# Side-chain changes in a minibinder for chorismate lyase

The target was chorismate lyase from an uncultured bacterium, possibly a single domain of it.

Target sequence: MQYTIWQKYRESLNVPAYLHPWILHEGSFMKHLKQKGILDARVQLLNQSWQFPLTDEKQYTGIPNRTYALVREVLILSEDQKWMVARTIVPRQTLTGKQRQLAGLKNRALGSVLFKEPAISRSEFEMTYLPIKNSYHALLKAAGFQDHRLWARRSLFYWQNKPLLLIEIFLPDMKLL

Starting binder sequence: QRRPFTREERRLARILAKYFRKNGIKPPDDEEELLEYIRELLRGAGMSEENVVEWFQDALLDGNRRRRRRRRRR

The predicted pose of the binder on its target:
Amino acid sequence: MQYTIWQKYRESLNVPAYLHPWILHEGSFMKHLKQKGILDARVQLLNQSWQFPLTDEKQYTGIPNRTYALVREVLILSEDQKWMVARTIVPRQTLTGKQRQLAGLKNRALGSVLFKEPAISRSEFEMTYLPIKNSYHALLKAAGFQDHRLWARRSLFYWQNKPLLLIEIFLPDMKLL
Amino acid sequence: QRRPFTREERRLARILAKYFRKNGIKPPDDEEELLEYIRELLRGAGMSEENVVEWFQDALLDGNRRRRRRRRRR
């Protein structure tokens, strides 16, 4: 497929039951892990670079063709578990003012910045199924999950009306929660 | 693809290709890519044939609704 097919949650989507508490949960993924008793979760930066977004990412964010965006990819993990891979697409127009700190997060969680801002809003979640051959193969390979069938969700954050896209790919260890 | 595609997979692909044309959506460039994705929905995600059709139809409908909702903004 040239792009990923995203849609709103419905029971007919056949999302695995162990993801139900997570797939529509609003708020910080890191805080939700703490609520589930995971106290040692941390963020590992996998990649941050200027890239052309994927076709579905451009369509969802409104980024024009052949236009770079800042792409940040992280693994959220504990000592013995890998929980989730996040891919953030930040349009160039969003990287102004306070929002410029998004480029300097390093190993800090995106939520540590976004959920402190009173003018943050978030779109409804969309989810997708990722077969082994999918558009995020290189990212999943970097995390060690290139041979897995996974579920993902996406949402837009609006920070003072400037969008950024968050994609969250849930890894198999989520079954433990 | 090493494994032959089933009659169901080919039928679903034809239905979806017709649906893409009717709605002005560019289908995947490679028909085998579409067939393989249908196979993964049926076998990997455990969807019924009806759920696979719904998957593509609902994605199209959600796309149109998403464009209208983005114009209104939350």
């Amino acid at each position: 497929m040239q792009y990923t097919i995203w849609q709103k949650y419905r029971e007919s989507l056949n999302v695995p039951a162990y993801l139900h508490p997570w797939i529509l949960h609003e708020g910080s993924f890191m805080k939700h892990l703490k609520q589930k008793g995971i106290l040692d979760a941390r963020v590992q930066l996998l990649n941050q670079s200027w890239q052309f977004p994927l076709t579905d990412e451009k369509q969802y964010t409104g980024i024009p063709n052949r236009t770079y965006a800042l792409v940040r990819e992280v693994l959220i993990l504990s000592e013995d578990q890998k929980w989730m891979v996040a891919r953030t697409i930040v349009p160039r127009q969003t990287l102004t003012g306070k929002q410029r700190q998004l480029a300097g997060l390093k190993n800090r969680a995106l939520g540590s910045v976004l959920f402190k801002e009173p003018a943050i809003s978030r779109s409804e979640f969309e989810m997708t199924y990722l077969p082994i051959k999918n558009s995020y193969h290189a990212l999943l390979k970097a995390a060690g999950f290139q041979d897995h069938r996974l579920w993902a969700r996406r949402s837009l954050f609006y920070w003072q009306n400037k969008p950024l896209l968050l994609i969250e790919i849930f890894l198999p260890d989520m079954k433990l929660l | 693809q090493r494994r032959p595609f089933t009659r169901e997979e080919r039928r679903l692909a034809r239905i979806l290709a017709k649906y893409f044309r009717k709605n002005g959506i560019k289908p995947p460039d490679d028909e085998e890519e579409l067939l393989e994705y249908i196979r993964e929905l049926l076998r990997g995600a455990g969807m019924s044939e009806e759920n696979v059709v719904e998957w593509f139809q609902d994605a199209l409908l959600d796309g149109n609704r998403r464009r209208r909702r983005r114009r209104r903004r939350r």

Every structure and every effect on binding described here was predicted by computer, and none was measured.

## Round 1: E40K and R66L

The changes E40K and R66L together ranked lower than the starting design. In the binder's second helix, E40 had rested on target P131 and formed a salt bridge with target R149. In the third, R66 had lain against target Y60 and paired with target E126, though close to the like charge of target R154. The variant could not be placed reliably. Removing two salt bridges while bringing a lysine toward an arginine was a plausible cause, but neither change was tested alone.

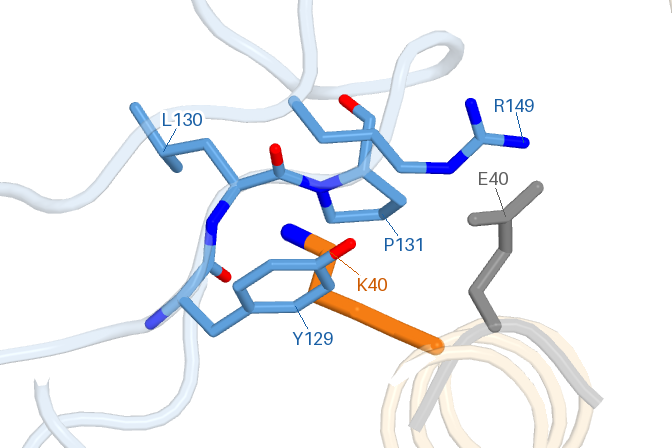
E40K laid onto the earlier pose, with the old side chain gray, the new one orange, and target Y129, L130, P131 and R149 blue. The close-ups each come from a single predicted structure, whose polar contacts are dashed; the description keeps to bonds found in a majority of the models.

## Round 2: E40D and D62L

With E40D and D62L, predicted affinity was higher than at the start, and the variant became the current lead. The shorter D40 kept the salt bridge to target R149, lay against that residue and P131, and added a hydrogen bond to the backbone of target I132. Binder D62 had made no lasting contact, and L62 only grazed target W6. Elsewhere, binder E36 paired with target K133, binder G44 made a backbone hydrogen bond to target Y129, and binder A59 met target I5. The contacts suggested a closer fit of the second helix, although the credit belonged to the pair.

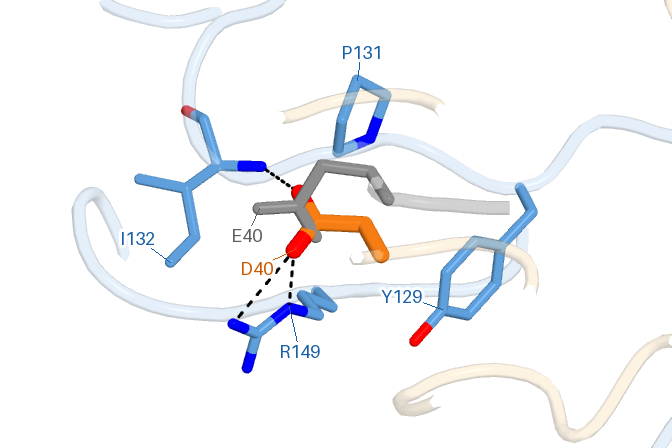
E40D beside target Y129, P131, I132 and R149.

## Round 3: Y37F and L41M

Combining Y37F with L41M was far inferior to the current lead by the score. Binder Y37 had nestled among target M1, I5 and P131, while L41, a helical turn away, had leaned on target Y129. No dependable binding arrangement emerged for the variant. Either the lost hydroxyl or the exchange of branched leucine for flexible methionine may have upset this patch, conservative as both changes looked.

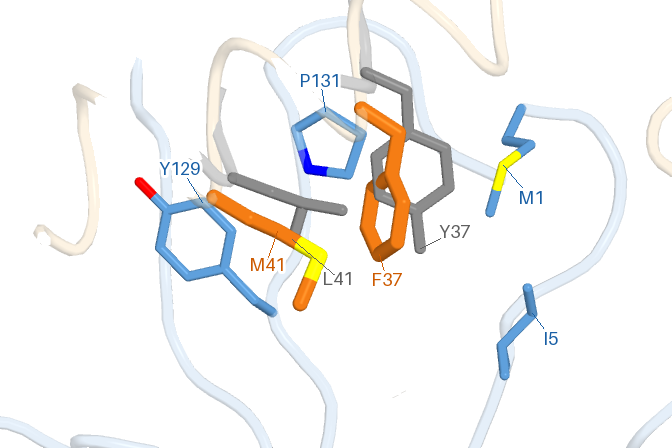
Y37F and L41M with target M1, I5, Y129 and P131.

## Round 4: A45P

A45P was predicted to be harmful and was dropped. The alanine had touched target Y129 and made a backbone hydrogen bond to target N14; proline kept only the first contact. Binder G44 also lost its bond to target Y129, and binder Y37 and A59 left target I5. New contacts from binder L16 and Y19 to target I5 and Y3 did not compensate. Proline restricts the backbone and lacks an amide hydrogen, so it probably distorted the end of the second helix.

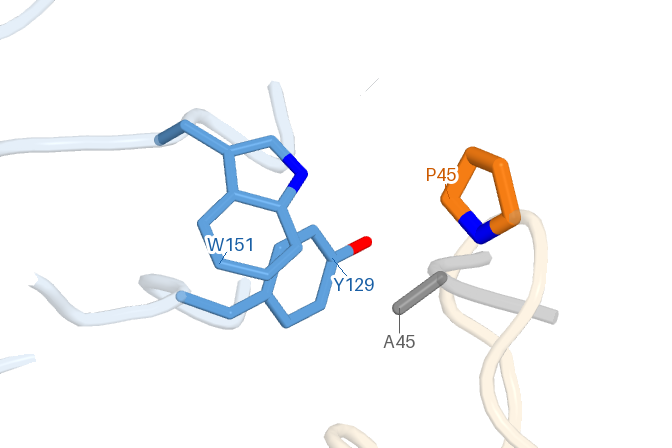
A45P next to target Y129 and W151.

## Round 5: D40M

The single change D40M ranked far lower than the current lead. Aspartate had engaged both the charge of target R149 and the backbone of target I132, whereas with methionine the binder's position became uncertain. A long, nonpolar side chain seemed ill suited here, since it would occupy space beside these polar groups while replacing neither interaction.

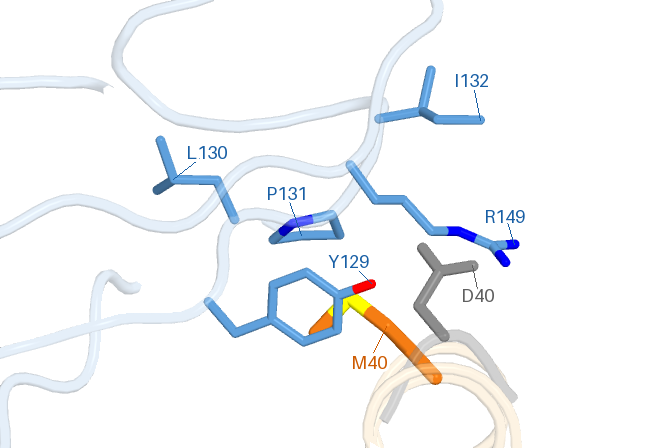
D40M among target Y129, L130, P131, I132 and R149.

## Round 6: Y37H and A45V

Predicted affinity was much lower when Y37H accompanied A45V. Binder Y37 had covered target M1, I5 and P131, and binder A45 had sat against target N14 and Y129, but the variant gave no trustworthy complex for comparison. Histidine offers a smaller, more polar ring, and valine is bulkier than alanine and less comfortable in a helix. Either could have contributed.

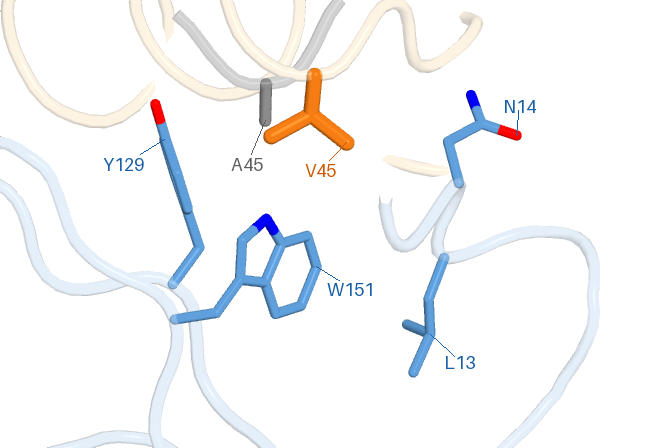
A45V near target L13, N14, Y129 and W151.

## Round 7: M47R and F56S

The pairing of M47R and F56S was predicted to be very harmful. M47, in the binder loop before the third helix, had lain on target W151, and binder F56 on target I5. With a charged residue and a small polar one in their places, the model settled on no clear binding mode. The loss of hydrophobic contact was a likely reason, though the share of each change remained unknown.

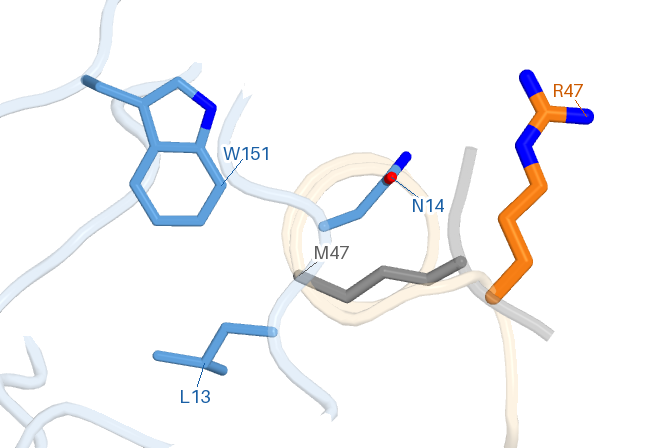
M47R with target L13, N14 and W151.

## Round 8: W55Q and D58W

A variant carrying W55Q and D58W was far inferior by the score. Binder W55 had spread across target I5, Q7, L13, T128, Y129 and W151, with a backbone hydrogen bond to Q7. Binder D58 had touched target Q7 and formed a salt bridge with target R10. The new contacts could not be established. Glutamine presumably could not fill the space of the indole ring, and a tryptophan one turn along the helix was apparently no substitute.

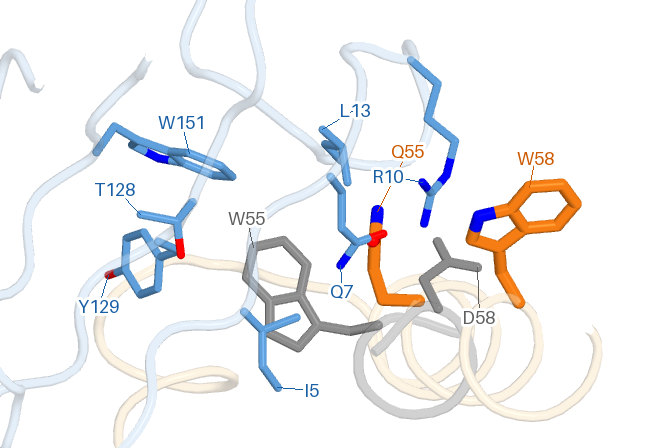
W55Q and D58W laid onto the earlier pose, with target I5, Q7, R10, L13, T128, Y129 and W151.

## Round 9: Y37Q and L62V

Y37Q with L62V ranked far below the current lead. The variant lacked a credible placement, leaving only the earlier contacts as a guide. Binder Y37 had bridged target M1, I5 and P131, while binder L62 had merely brushed target W6. That contrast cast more suspicion on the loss of the aromatic ring, without proving it responsible.

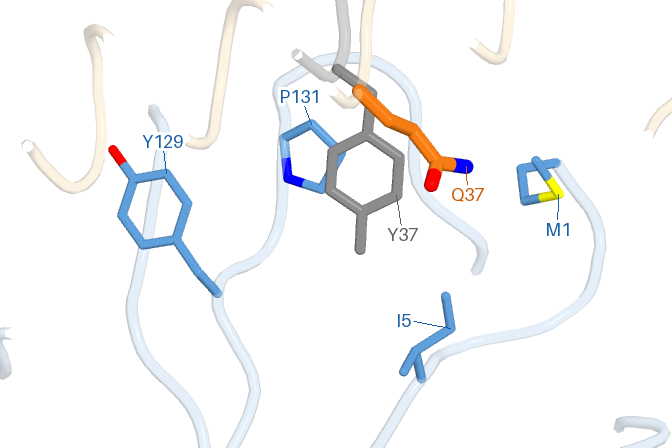
Y37Q beside target M1, I5, Y129 and P131.

## Round 10: Y37E

Made on its own, Y37E left predicted affinity much lower. Tyrosine had supplied a broad surface to the nonpolar target residues M1, I5 and P131, and the glutamate variant had no well-defined position. This round isolated binder position 37 as sensitive. The likely cost lay in removing the ring and putting a charge where it would be poorly solvated.

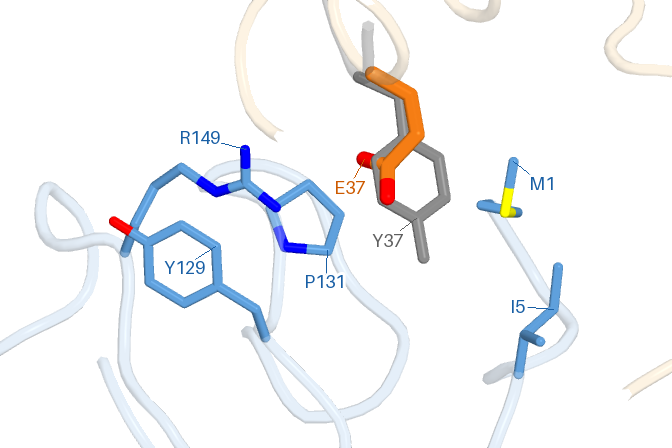
Y37E with target M1, I5, Y129, P131 and R149.

## Round 11: D58N

D58N was predicted to be helpful and joined E40D and D62L in the current lead. Asparagine still lay against target R10, but gave up the aspartate's salt bridge to it and the contact with target Q7. Nearby, binder E54 gained a hydrogen bond to target S12. These contacts did not fully explain the improvement, but they suggested that the salt bridge had been dispensable.

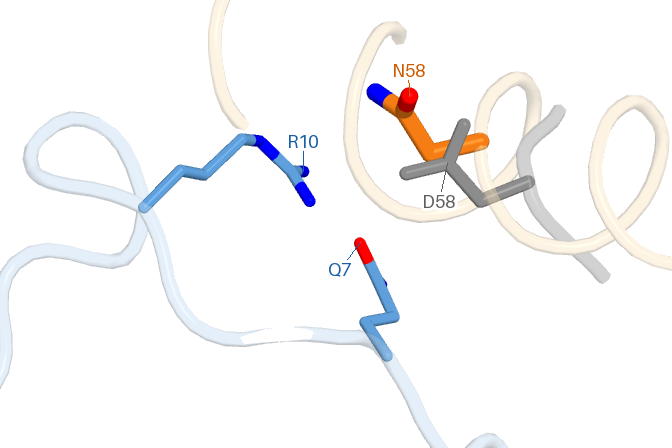
D58N next to target Q7 and R10.

## Round 12: E33D and N51Q

The design with E33D and N51Q was superior by the score, and both changes were carried forward. Binder E33 had only skimmed target M1, whereas D33 formed a salt bridge with target K133. Binder N51 had scarcely reached target S12, and the longer Q51 hydrogen-bonded to its backbone. Each change kept a functional group and altered its reach, so either or both may have helped by turning a marginal contact into a specific one.

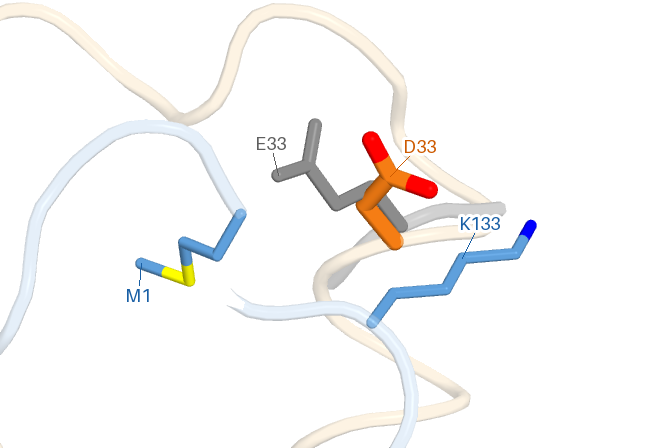
E33D with target M1 and K133.

## Round 13: A59G

A59G ranked higher and became part of the current lead. The alanine methyl group had pressed on target I5, while glycine made only glancing contact with target I5, W6 and Q7. Reduced packing was no obvious explanation for a gain. Possibly the missing methyl allowed the third helix to sit more easily against this target loop.

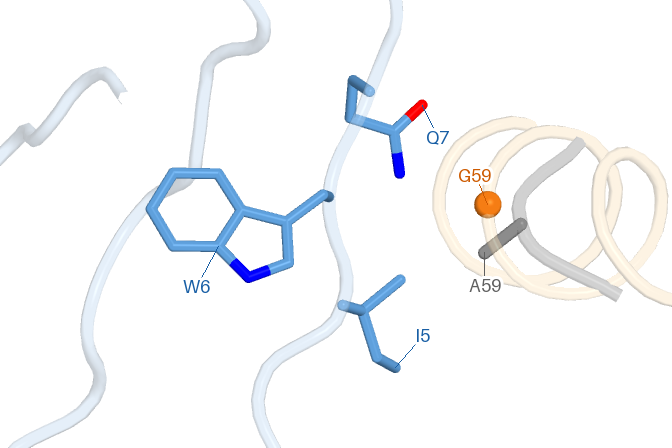
A59G alongside target I5, W6 and Q7.

## Round 14: L41F

After L41F, predicted affinity was far lower. Phenylalanine still met target Y129, as leucine had, but the binder moved on the target. Binder E36 lost its packing with target K133, binder Y37 left target I5, and the backbone hydrogen bond to target Y129 passed from binder G44 to D40. The ring was probably too bulky to fit without displacing its neighbors.

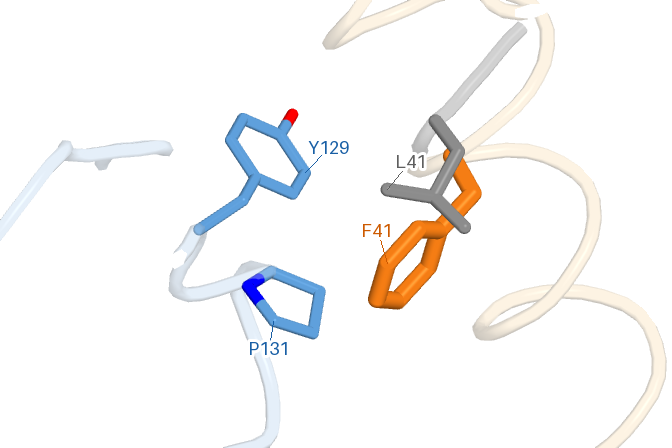
L41F beside target Y129 and P131.

## Round 15: D40G and R66Y

Together, D40G and R66Y were superior to the current lead by the score, and both were kept. Binder R66 had by now no persistent partner; Y66 lay against target Q59, Y60 and E126 and hydrogen-bonded to E126. Glycine gave up the bonds of D40 to target R149 and I132, only brushing target Y129 and R149.

The surroundings also reorganized. Binder E36 switched its salt bridge from target K133 to R149, binder Y37 bonded to the backbone of target Y129 as binder G44 lost its bond to that residue, and binder D29 gained a backbone hydrogen bond to target Q2. Glycine may have left room for a rearrangement that methionine did not allow, or the tyrosine may simply have outweighed a loss at position 40.

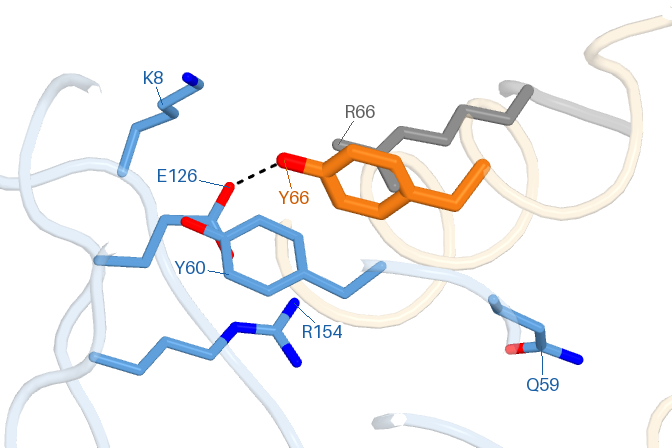
R66Y with the old binder laid onto the new pose, showing target K8, Q59, Y60, E126 and R154.

## Round 16: W55F

W55F was predicted to be severely harmful. Tryptophan had contacted target Q7, L13, T128, Y129 and W151, but phenylalanine found no stable partner. The binder shifted, and its loop residues K26, P28 and D29 lost their respective contacts with target Y3, M1 and Q2. Aromatic character alone seemed insufficient, perhaps because this ring was both smaller and devoid of a polar group.

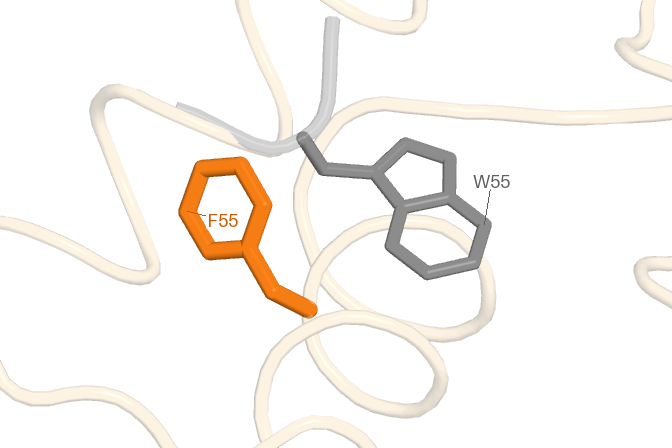
W55F with the old binder laid onto the new pose and no target residue near enough to be drawn.

## Round 17: G44H and G63Q

G44H and G63Q together ranked about level with the current lead, which was retained. Binder G44 had grazed target Y129, and H44 rested on target R149. Binder Q63 just reached target Q59, where glycine had made no regular contact. Binder D33 and E54 also gained contacts with target M1 and R10, respectively. The added contacts brought no clear benefit, and the structure did not reveal why.

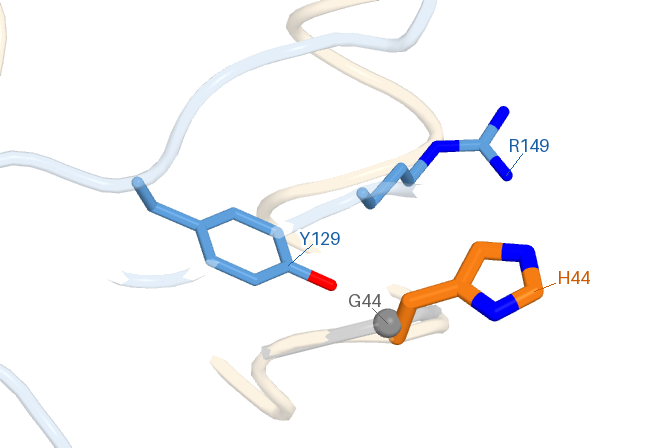
G44H near target Y129 and R149.

## Round 18: W55Y

W55Y was predicted to be harmless but no improvement, so tryptophan stayed. Tyrosine kept the backbone hydrogen bond to target Q7 and packed with target I5, Q7, L13 and Y129. It no longer reached target W151, but hydrogen-bonded to target T128 and the backbone of Y129. Binder E54 and L60 gained contacts with target R10 and I5, while binder L62 lost target K8 and binder Y66 lost target Q59 and Y60. Set beside phenylalanine, the result suggested that the hydroxyl made up for the smaller ring.

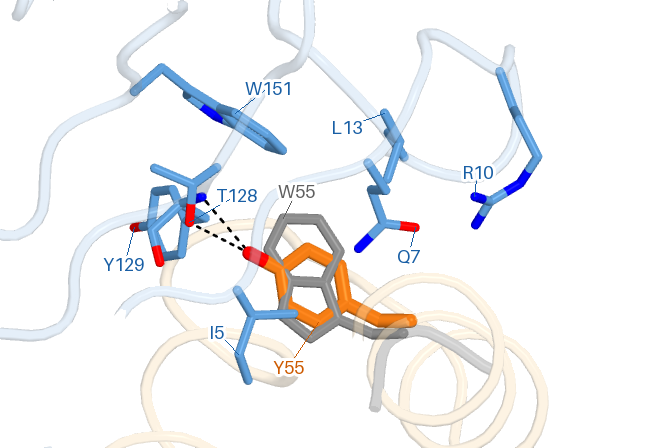
W55Y among target I5, Q7, R10, L13, T128, Y129 and W151.

## The final design

The best design came from round 15 and carried E33D, E40G (by way of aspartate), N51Q, D58N, A59G, D62L and R66Y. It ranked far higher than the start, and its interface was predicted with confidence.

Final binder sequence: QRRPFTREERRLARILAKYFRKNGIKPPDDEEDLLEYIRGLLRGAGMSEEQVVEWFQNGLLLGNRYRRRRRRRR

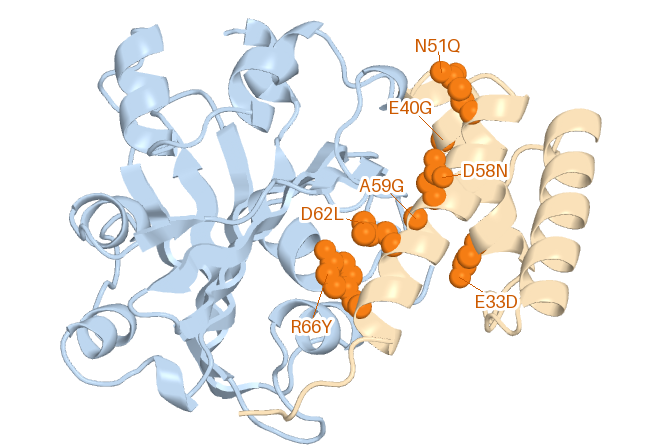
The whole final complex, with the target pale blue, the binder pale orange, and side chains that differ from the start as orange spheres.

## What the target wanted from a binder

The predictions favored an interface carried by aromatic residues at binder positions 55 and 37. Position 55, facing target Q7, L13, T128 and Y129, suited tryptophan or tyrosine. Position 37 did best with tyrosine against target M1, I5 and P131, although only glutamate was tested there in isolation. Target Y129 was best met by leucine at binder position 41 and alanine at 45, and the results were consistent with keeping binder M47 and F56 hydrophobic.

Around this core, the favored design set its acidic D33 and E36 against target K133 and R149, its Q51 against target S12 and N14, and a neutral N58 beside target R10, with glycine at 59. Binder L62 and Y66 extended the packing toward target E126, though each arrived with another change. Binder position 40 accepted a short acid or, in company with Y66, glycine.

The predictions argued against methionine at binder position 40, phenylalanine at 41 or 55, proline at 45 and glutamate at 37. They favored side chains matched in size and hydrogen bonding to each site, and did not consistently reward added bulk or extra contacts.